The target was a DUF4286 family protein from the Bacteroidota/Chlorobiota group.

Target sequence: MTIYEVTINIQQDAATEYEAWLREHIGQMLQLQGFLSATWTTAEEAEGGTVTHCVHYFLRDRDALQHYFLHHAEAMRQEGVRLFGGKFTATRRVLNVKEQW

Starting nanobody, numbered sequentially along the chain: QVKLEESGGGLVQAGRSLRLSCAASEHSVSFLLVGWFRQAPGKERESVAVIDWERGRTSYADSVKGRFTISRDNAKKTLYLQMNSLKPEDTAVYYCAAIPLDDLDGLSWGQGTQVTVSS

The predicted pose of the binder on its target:
Amino acid sequence: MTIYEVTINIQQDAATEYEAWLREHIGQMLQLQGFLSATWTTAEEAEGGTVTHCVHYFLRDRDALQHYFLHHAEAMRQEGVRLFGGKFTATRRVLNVKEQW
Amino acid sequence: QVKLEESGGGLVQAGRSLRLSCAASEHSVSFLLVGWFRQAPGKERESVAVIDWERGRTSYADSVKGRFTISRDNAKKTLYLQMNSLKPEDTAVYYCAAIPLDDLDGLSWGQGTQVTVSS
């Protein structure tokens, strides 16, 4: 199982609109091949004037994540940039599940 | 920011072989995926071969299976494409592309290298 982590810092003045968009966006991501589930969190501590969201997408395997980047990632990212460009930053990581208790 | 440099393209007779190389300028970066893509005149760019950098798992377009072999050298951060039994329809610009683990915004592309296969 592979986790695709997306961490977003969104400016306060766009935070409500961004939250509504992100909810729909996560639903769209979960329709993609090999996306099994998602956990959406917010940070209690945030840097000056931003809200921090973190989404963990749980994928079947690394092949599913590779397929996403080859066929879907550009299109999926472009909508967020179009709507909220200049108001957010995003960082992304690939995490491998070692154990779960 | 990875920079990719392809080499090994050229003019070759059908039935012969070529080996393409792609060197990454940043050796400390690992990759989620790297691959070779090609674009023939008037056609869309298509995937030729991809490799999972960490696991070594490969995937090939049906048109090149059994003829082309993708490989990598992790120590040199270099990707290879061995192209055997070349056909005129393999004529294209070949591009190296990678998804670096520290920059998951999309594919990073090389400049391309021309492969021309004559009858």
């Amino acid at each position: 199982m592979t986790i695709y982590e997306v961490t977003i810092n969104i400016q306060q003045d766009a935070a409500t609109e961004y939250e509504a968009w992100l909810r729909e966006h996560i639903g769209q991501m979960l329709q993609l091949q090999g996306f099994l589930s998602a956990t959406w969190t917010t940070a209690e501590e945030a840097e000056g004037g931003t809200v921090t969201h973190c989404v963990h997408y749980f994928l079947r395997d690394r092949d599913a994540l590779q397929h996403y980047f080859l066929h879907h990632a550009e299109a999926m990212r472009q909508e967020g940039v179009r709507l909220f460009g200049g108001k957010f930053t995003a960082t992304r990581r690939v995490l491998n599940v070692k154990e779960q208790w | 920011q990875v920079k990719l440099e392809e080499s090994g393209g050229g003019l070759v007779q059908a039935g012969r072989s070529l080996r393409l190389s792609c060197a990454a300028s940043e050796h400390s970066v690992s990759f989620l995926l790297v691959g070779w893509f090609r674009q023939a005149p008037g056609k869309e760019r298509e995937s030729v071969a991809v490799i999972d950098w960490e696991r070594g798992r490969t995937s090939y377009a049906d048109s090149v299976k059994g003829r082309f072999t993708i490989s990598r050298d992790n120590a040199k951060k270099t990707l290879y494409l061995q192209m055997n039994s070349l056909k005129p329809e393999d004529t294209a610009v070949y591009y190296c592309a990678a998804i670096p683990l520290d920059d998951l915004d999309g594919l990073s592309w090389g400049q391309g290298t021309q492969v021309t296969v004559s009858s």

All complexes were modeled, and the binding outcomes drawn from them are predictions rather than measurements.

Round 1 changed the binder's F to N at position 31, L to I at 33 and R to G at 55. F31 had grazed target R62, L33 had rested against Q66 and L70, and R55 had lain against R62 despite their shared charge. Predicted affinity was far lower, and the starting sequence remained the working design. The variant had no reliable placement, so no single mutation could be blamed.

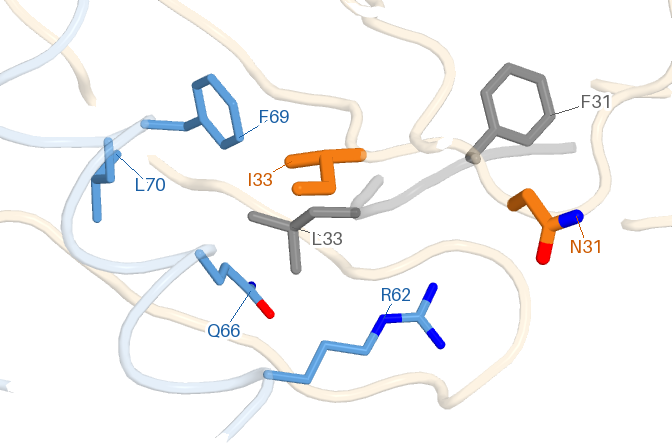
L to I at 33 and F to N at 31 near target R62, Q66, F69 and L70, with old side chains gray, new ones orange and target residues blue. Dashes in these pictures mark polar contacts in a single prediction; the text follows the consensus of the predictions, so the two can differ.

Round 2 tried D to K at position 52, L to V at 104 and D to E at 105. D52 had formed a salt bridge with target R62 and a hydrogen bond with Q66. L104 had contacted target F69 and strand residues R92 to V94, while D105 had paired with R92. The mutations were predicted to destabilize the complex severely. No clear pose emerged; lysine facing R62 may have turned attraction into repulsion.

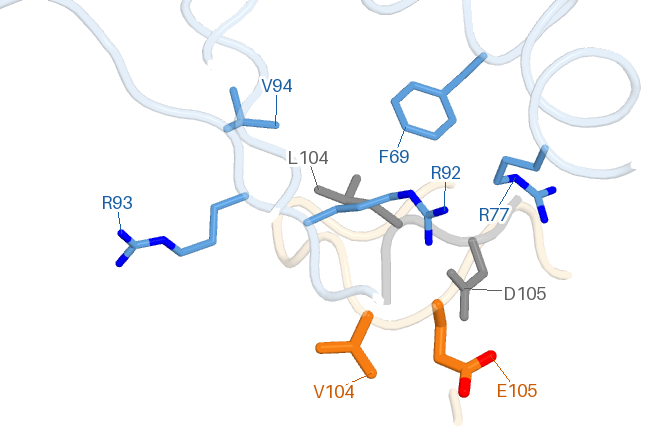
L to V at 104 and D to E at 105, overlaid on the earlier pose beside target F69, R77 and R92 to V94.

Round 3 changed S to D at position 30, a CDR1 residue without steady target contact. Predicted affinity was essentially unchanged, and serine stayed. Aspartate found no partner either, although binder E54 stopped resting against target R62.

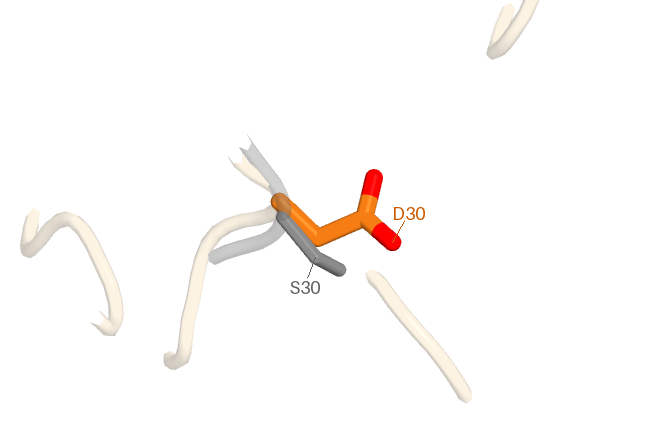
S to D at 30, with no target residue close enough to draw.

Round 4 combined L to N at position 32, R to W at 55 and D to Q at 105. L32 had nestled among target R62, L65, Q66 and F69, while R55 had met R62 and D105 had engaged R77 and R92. By the model, this variant was far less likely to bind. Its placement was uncertain, but polar asparagine plausibly suited the partly hydrophobic site at 32 poorly.

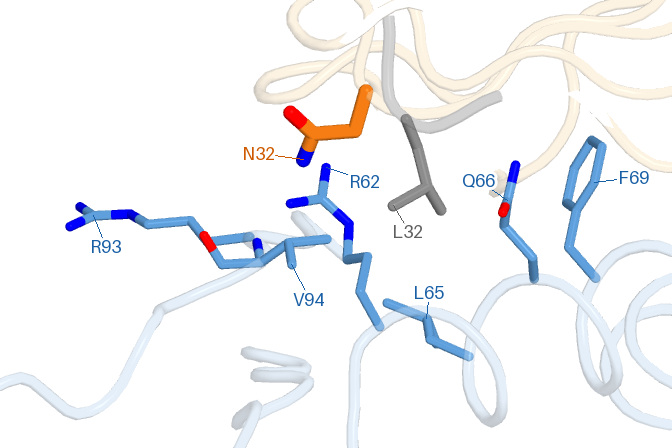
L to N at 32 among target R62, L65, Q66, F69 and V94.

Round 5 brought L to V at position 33, L to R at 101 and G to Q at 106. L33 had touched target Q66 and L70, L101 had touched V94, and G106 had brushed R77. Predicted affinity was higher, and this became the working design.

V33 kept leucine's partners, R101 sat near the like-charged target R62, and Q106 made no steady contact. Binder F37 gained contact with target H71, and binder V50 with L70, while binder L32 lost L65 and its backbone hydrogen bond to Q66. The smaller valine may have let the target helix settle closer to F37 and V50, though no mutation was tested alone.

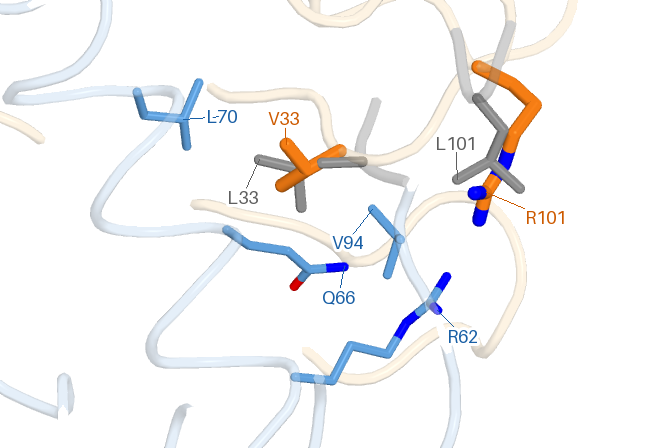
L to V at 33 and L to R at 101 beside target R62, Q66, L70 and V94.

Round 6 changed only E to Y at position 54, where the working design's glutamate had a salt bridge with target R62. Predicted affinity fell sharply, and the model could not place the variant with confidence. Losing the negative charge beside R62 was the likely cause, though added bulk may have contributed.

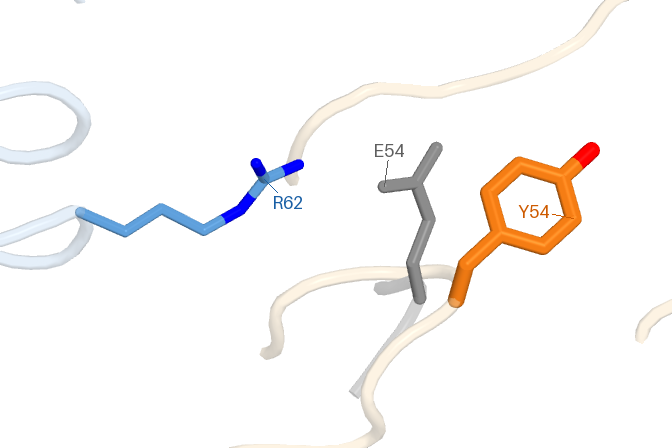
E to Y at 54 next to target R62.

Round 7 paired E to W at position 54 with I to R at 99. E54 had been bridged to target R62, and I99 had leaned on F69. The variant was much less likely to bind, by the model, and had no dependable pose. Tryptophan removed the same charge as tyrosine had, and arginine put a charge at a hydrophobic contact; either might have sufficed.

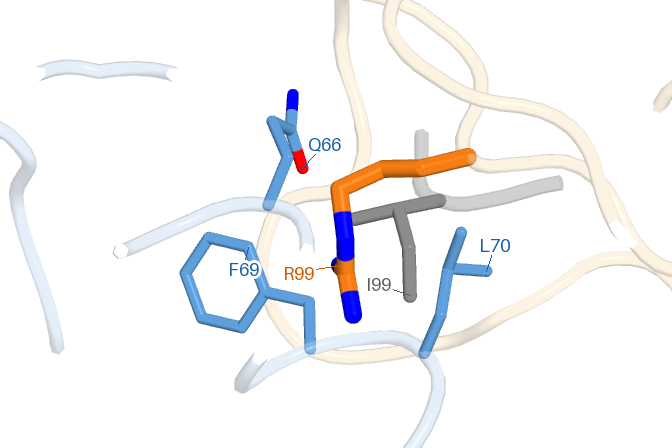
I to R at 99 near target Q66, F69 and L70.

Round 8 altered CDR3, with R to L at position 101, L to F at 104 and D to A at 105. R101 had been near target R62, L104 against F69, R92 and R93, and D105 against R77 and R92. A large destabilization of the complex was predicted. With no settled pose, it was unclear whether crowding by phenylalanine or another mutation was responsible.

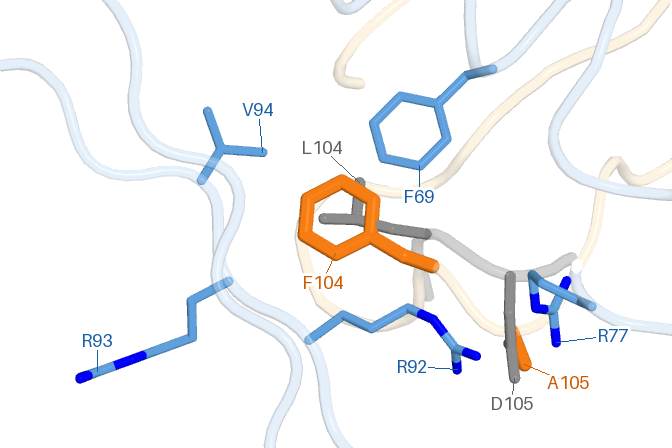
L to F at 104 and D to A at 105 beside target F69, R77 and R92 to V94.

Round 9 changed I to V at position 99 and D to G at 105. I99 had contacted target F69, and D105 had made a salt bridge with R92 and a backbone hydrogen bond to R77. The pair was predicted to stabilize the complex and was carried forward.

V99 still met F69, while G105 only skimmed the target. Binder Q106 gained a hydrogen bond to target R77, and binder L107 regained contact with L70. The R92 salt bridge was evidently dispensable here, and the smaller residues perhaps let CDR3 fit more comfortably.

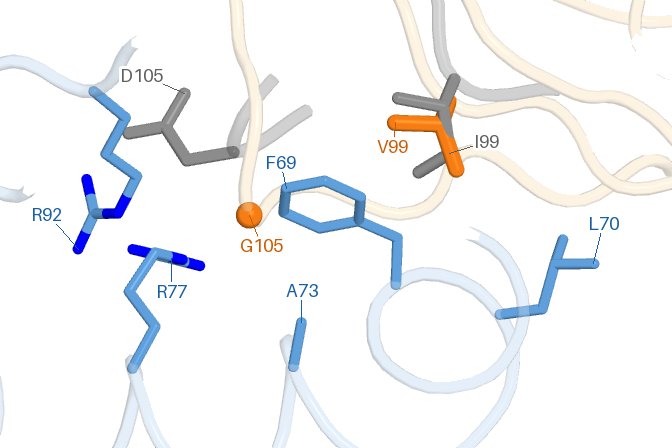
D to G at 105 and I to V at 99 near target F69, L70, A73, R77 and R92.

Round 10 tested R to W at position 57 and G to V at 105. R57 had formed a salt bridge with target D63, and G105 had lightly touched F69, R92 and nearby residues. Predicted affinity dropped steeply. No trustworthy pose resulted, leaving the lost charge pair and a branched residue in the loop as possible causes.

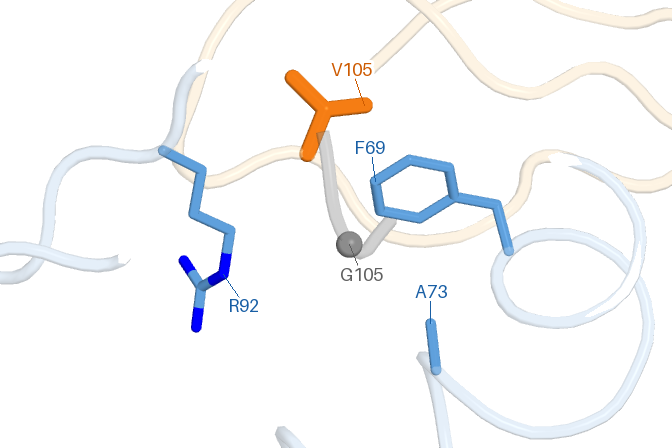
G to V at 105, overlaid on the earlier pose near target F69, A73 and R92.

Round 11 made D to E at position 52 and G to S at 105. D52 had engaged target R62 and Q66, whereas G105 had only glancing contacts. These mutations made binding far less likely in the model, which found no convincing pose. Glutamate preserved the charge, so its extra length or the loss of glycine's flexibility may have mattered.

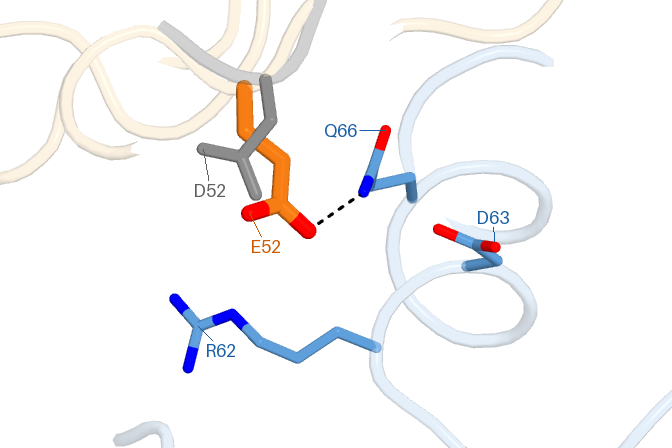
D to E at 52 beside target R62, D63 and Q66.

Round 12 introduced V to L at position 50, R to K at 57 and L to V at 107. V50 and L107 had both touched target L70, and R57 had paired with D63. Predicted affinity was lower, and the mutations were dropped. Each new residue kept its partner and binder V99 also reached L70, so the contacts did not explain the decline.

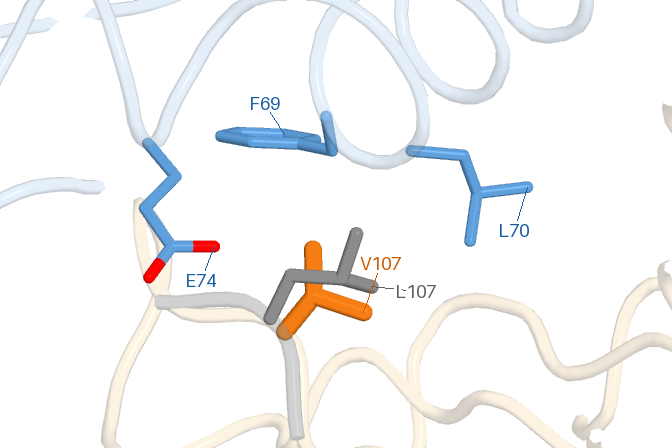
L to V at 107 near target F69, L70 and E74.

Round 13 combined V to T at position 33, D to S at 52 and V to F at 99. V33 had met target Q66 and L70, D52 had bonded to R62 and Q66, and V99 had touched F69. The complex was predicted to be much less stable. The pose was unresolved; added polarity at 33, lost charge at 52 and bulk at 99 were all plausible reasons.

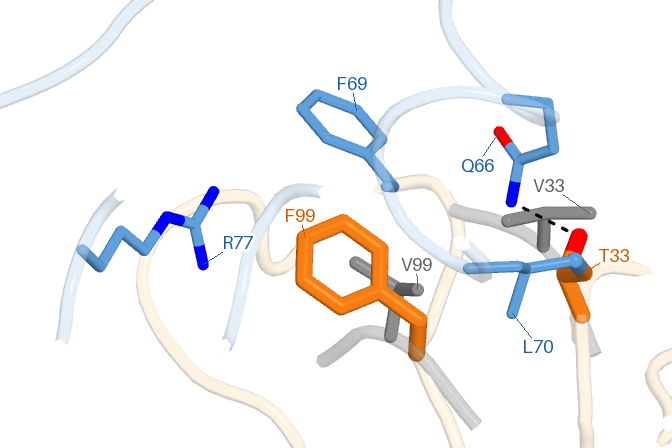
V to T at 33 and V to F at 99 near target Q66, F69, L70 and R77.

Round 14 changed L to F at position 32, where leucine by then touched only target Q66 and F69. By the model, the variant was more likely to bind, and it became the working design. F32 kept those partners, reached R62, L65 and V94, and restored the backbone hydrogen bond to Q66. The larger ring probably filled the space between the target's helix and strand better.

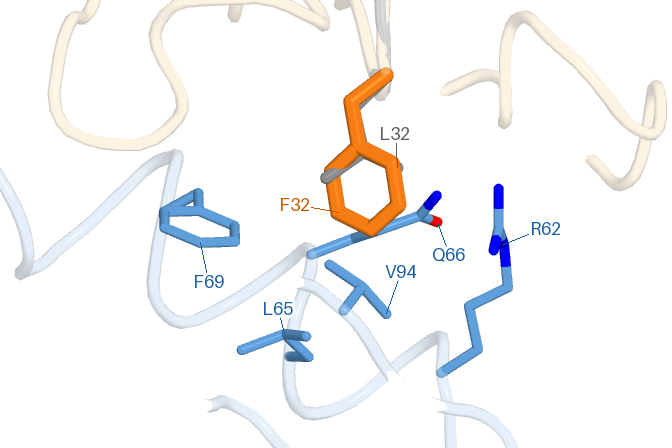
L to F at 32 among target R62, L65, Q66, F69 and V94.

Round 15 tried V to H at position 50 and G to L at 105. V50 had rested on target L70, and G105 had skimmed E74, R77 and R92. Predicted affinity stayed about level, so neither mutation was kept. H50 retained L70 and hydrogen-bonded to target D63. L105 took over target F69, R92 and R93 from binder L104, while binder D103 formed a backbone hydrogen bond with R92. The loop seemed to have traded one leucine for another on the same patch.

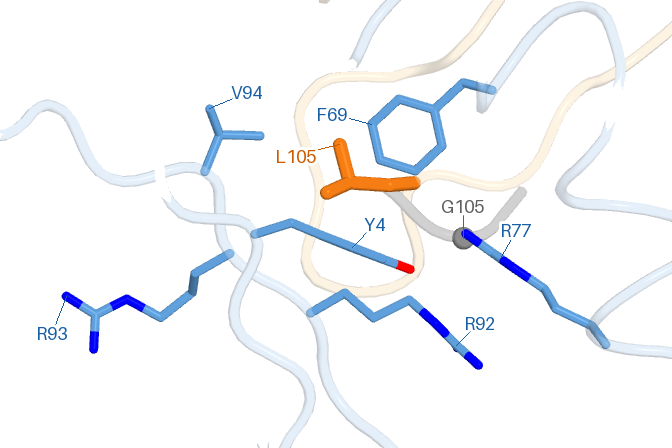
G to L at 105, with the old binder overlaid on the new pose, beside target F69, R77 and R92 to V94.

Round 16 changed V to I at position 99 and R to H at 101. V99 had contacted target F69, and R101 had remained near R62. Predicted affinity was far lower. I99 still touched F69, H101 had no steady partner, and binder L104 gained target V94. These contacts did not account for the loss, but removing a like-charge pairing brought no evident benefit.

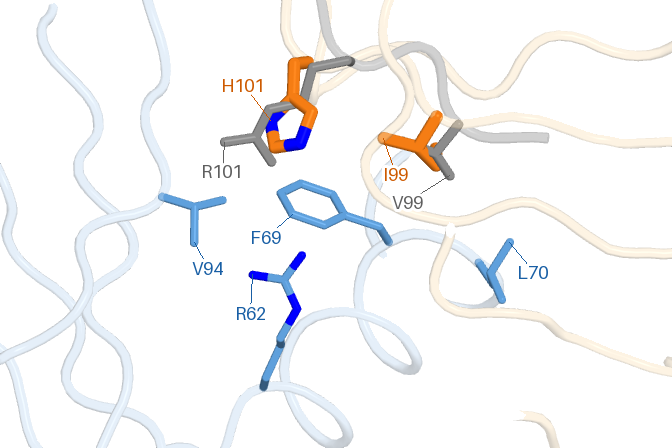
V to I at 99 and R to H at 101 near target R62, F69, L70 and V94.

The best design overall came from round 14 and carried F32, V33, V99, R101, G105 and Q106. Its interface was confidently modeled, and its predicted affinity was far higher than at the start.

Final sequence: QVKLEESGGGLVQAGRSLRLSCAASEHSVSFFVVGWFRQAPGKERESVAVIDWERGRTSYADSVKGRFTISRDNAKKTLYLQMNSLKPEDTAVYYCAAVPRDDLGQLSWGQGTQVTVSS

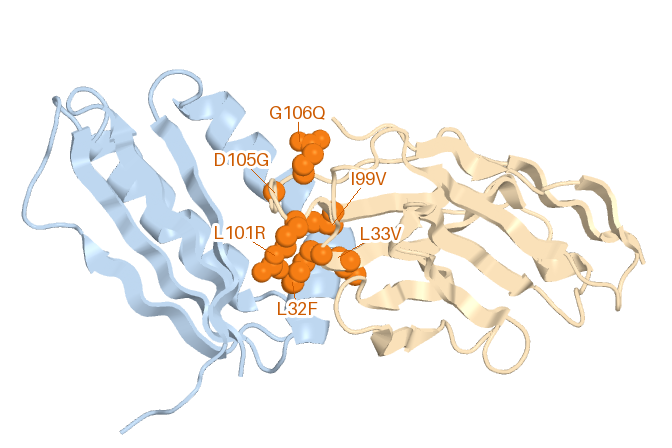
The whole final complex, with the target pale blue, the binder pale orange and side chains that differ from the start as orange spheres.

The predictions favored hydrophobic cover for the target helix around F69 and L70: an aromatic ring at binder position 32, small valines at 33 and 99, and support from F37, V50 and L107. A CDR3 leucine, here L104, covered target F69, R92 and R93. They also favored complementary charges, with binder D52 and E54 facing target R62, R57 facing D63, and D103 facing R77. Position 105 needed no acid, and binder R55 and R101 were tolerated near R62.

The clearest thing to avoid was an aromatic replacement for E54. Replacing D52 or L104, or putting polar residues at 32, 33 or 99, also accompanied large predicted losses, though always alongside other mutations.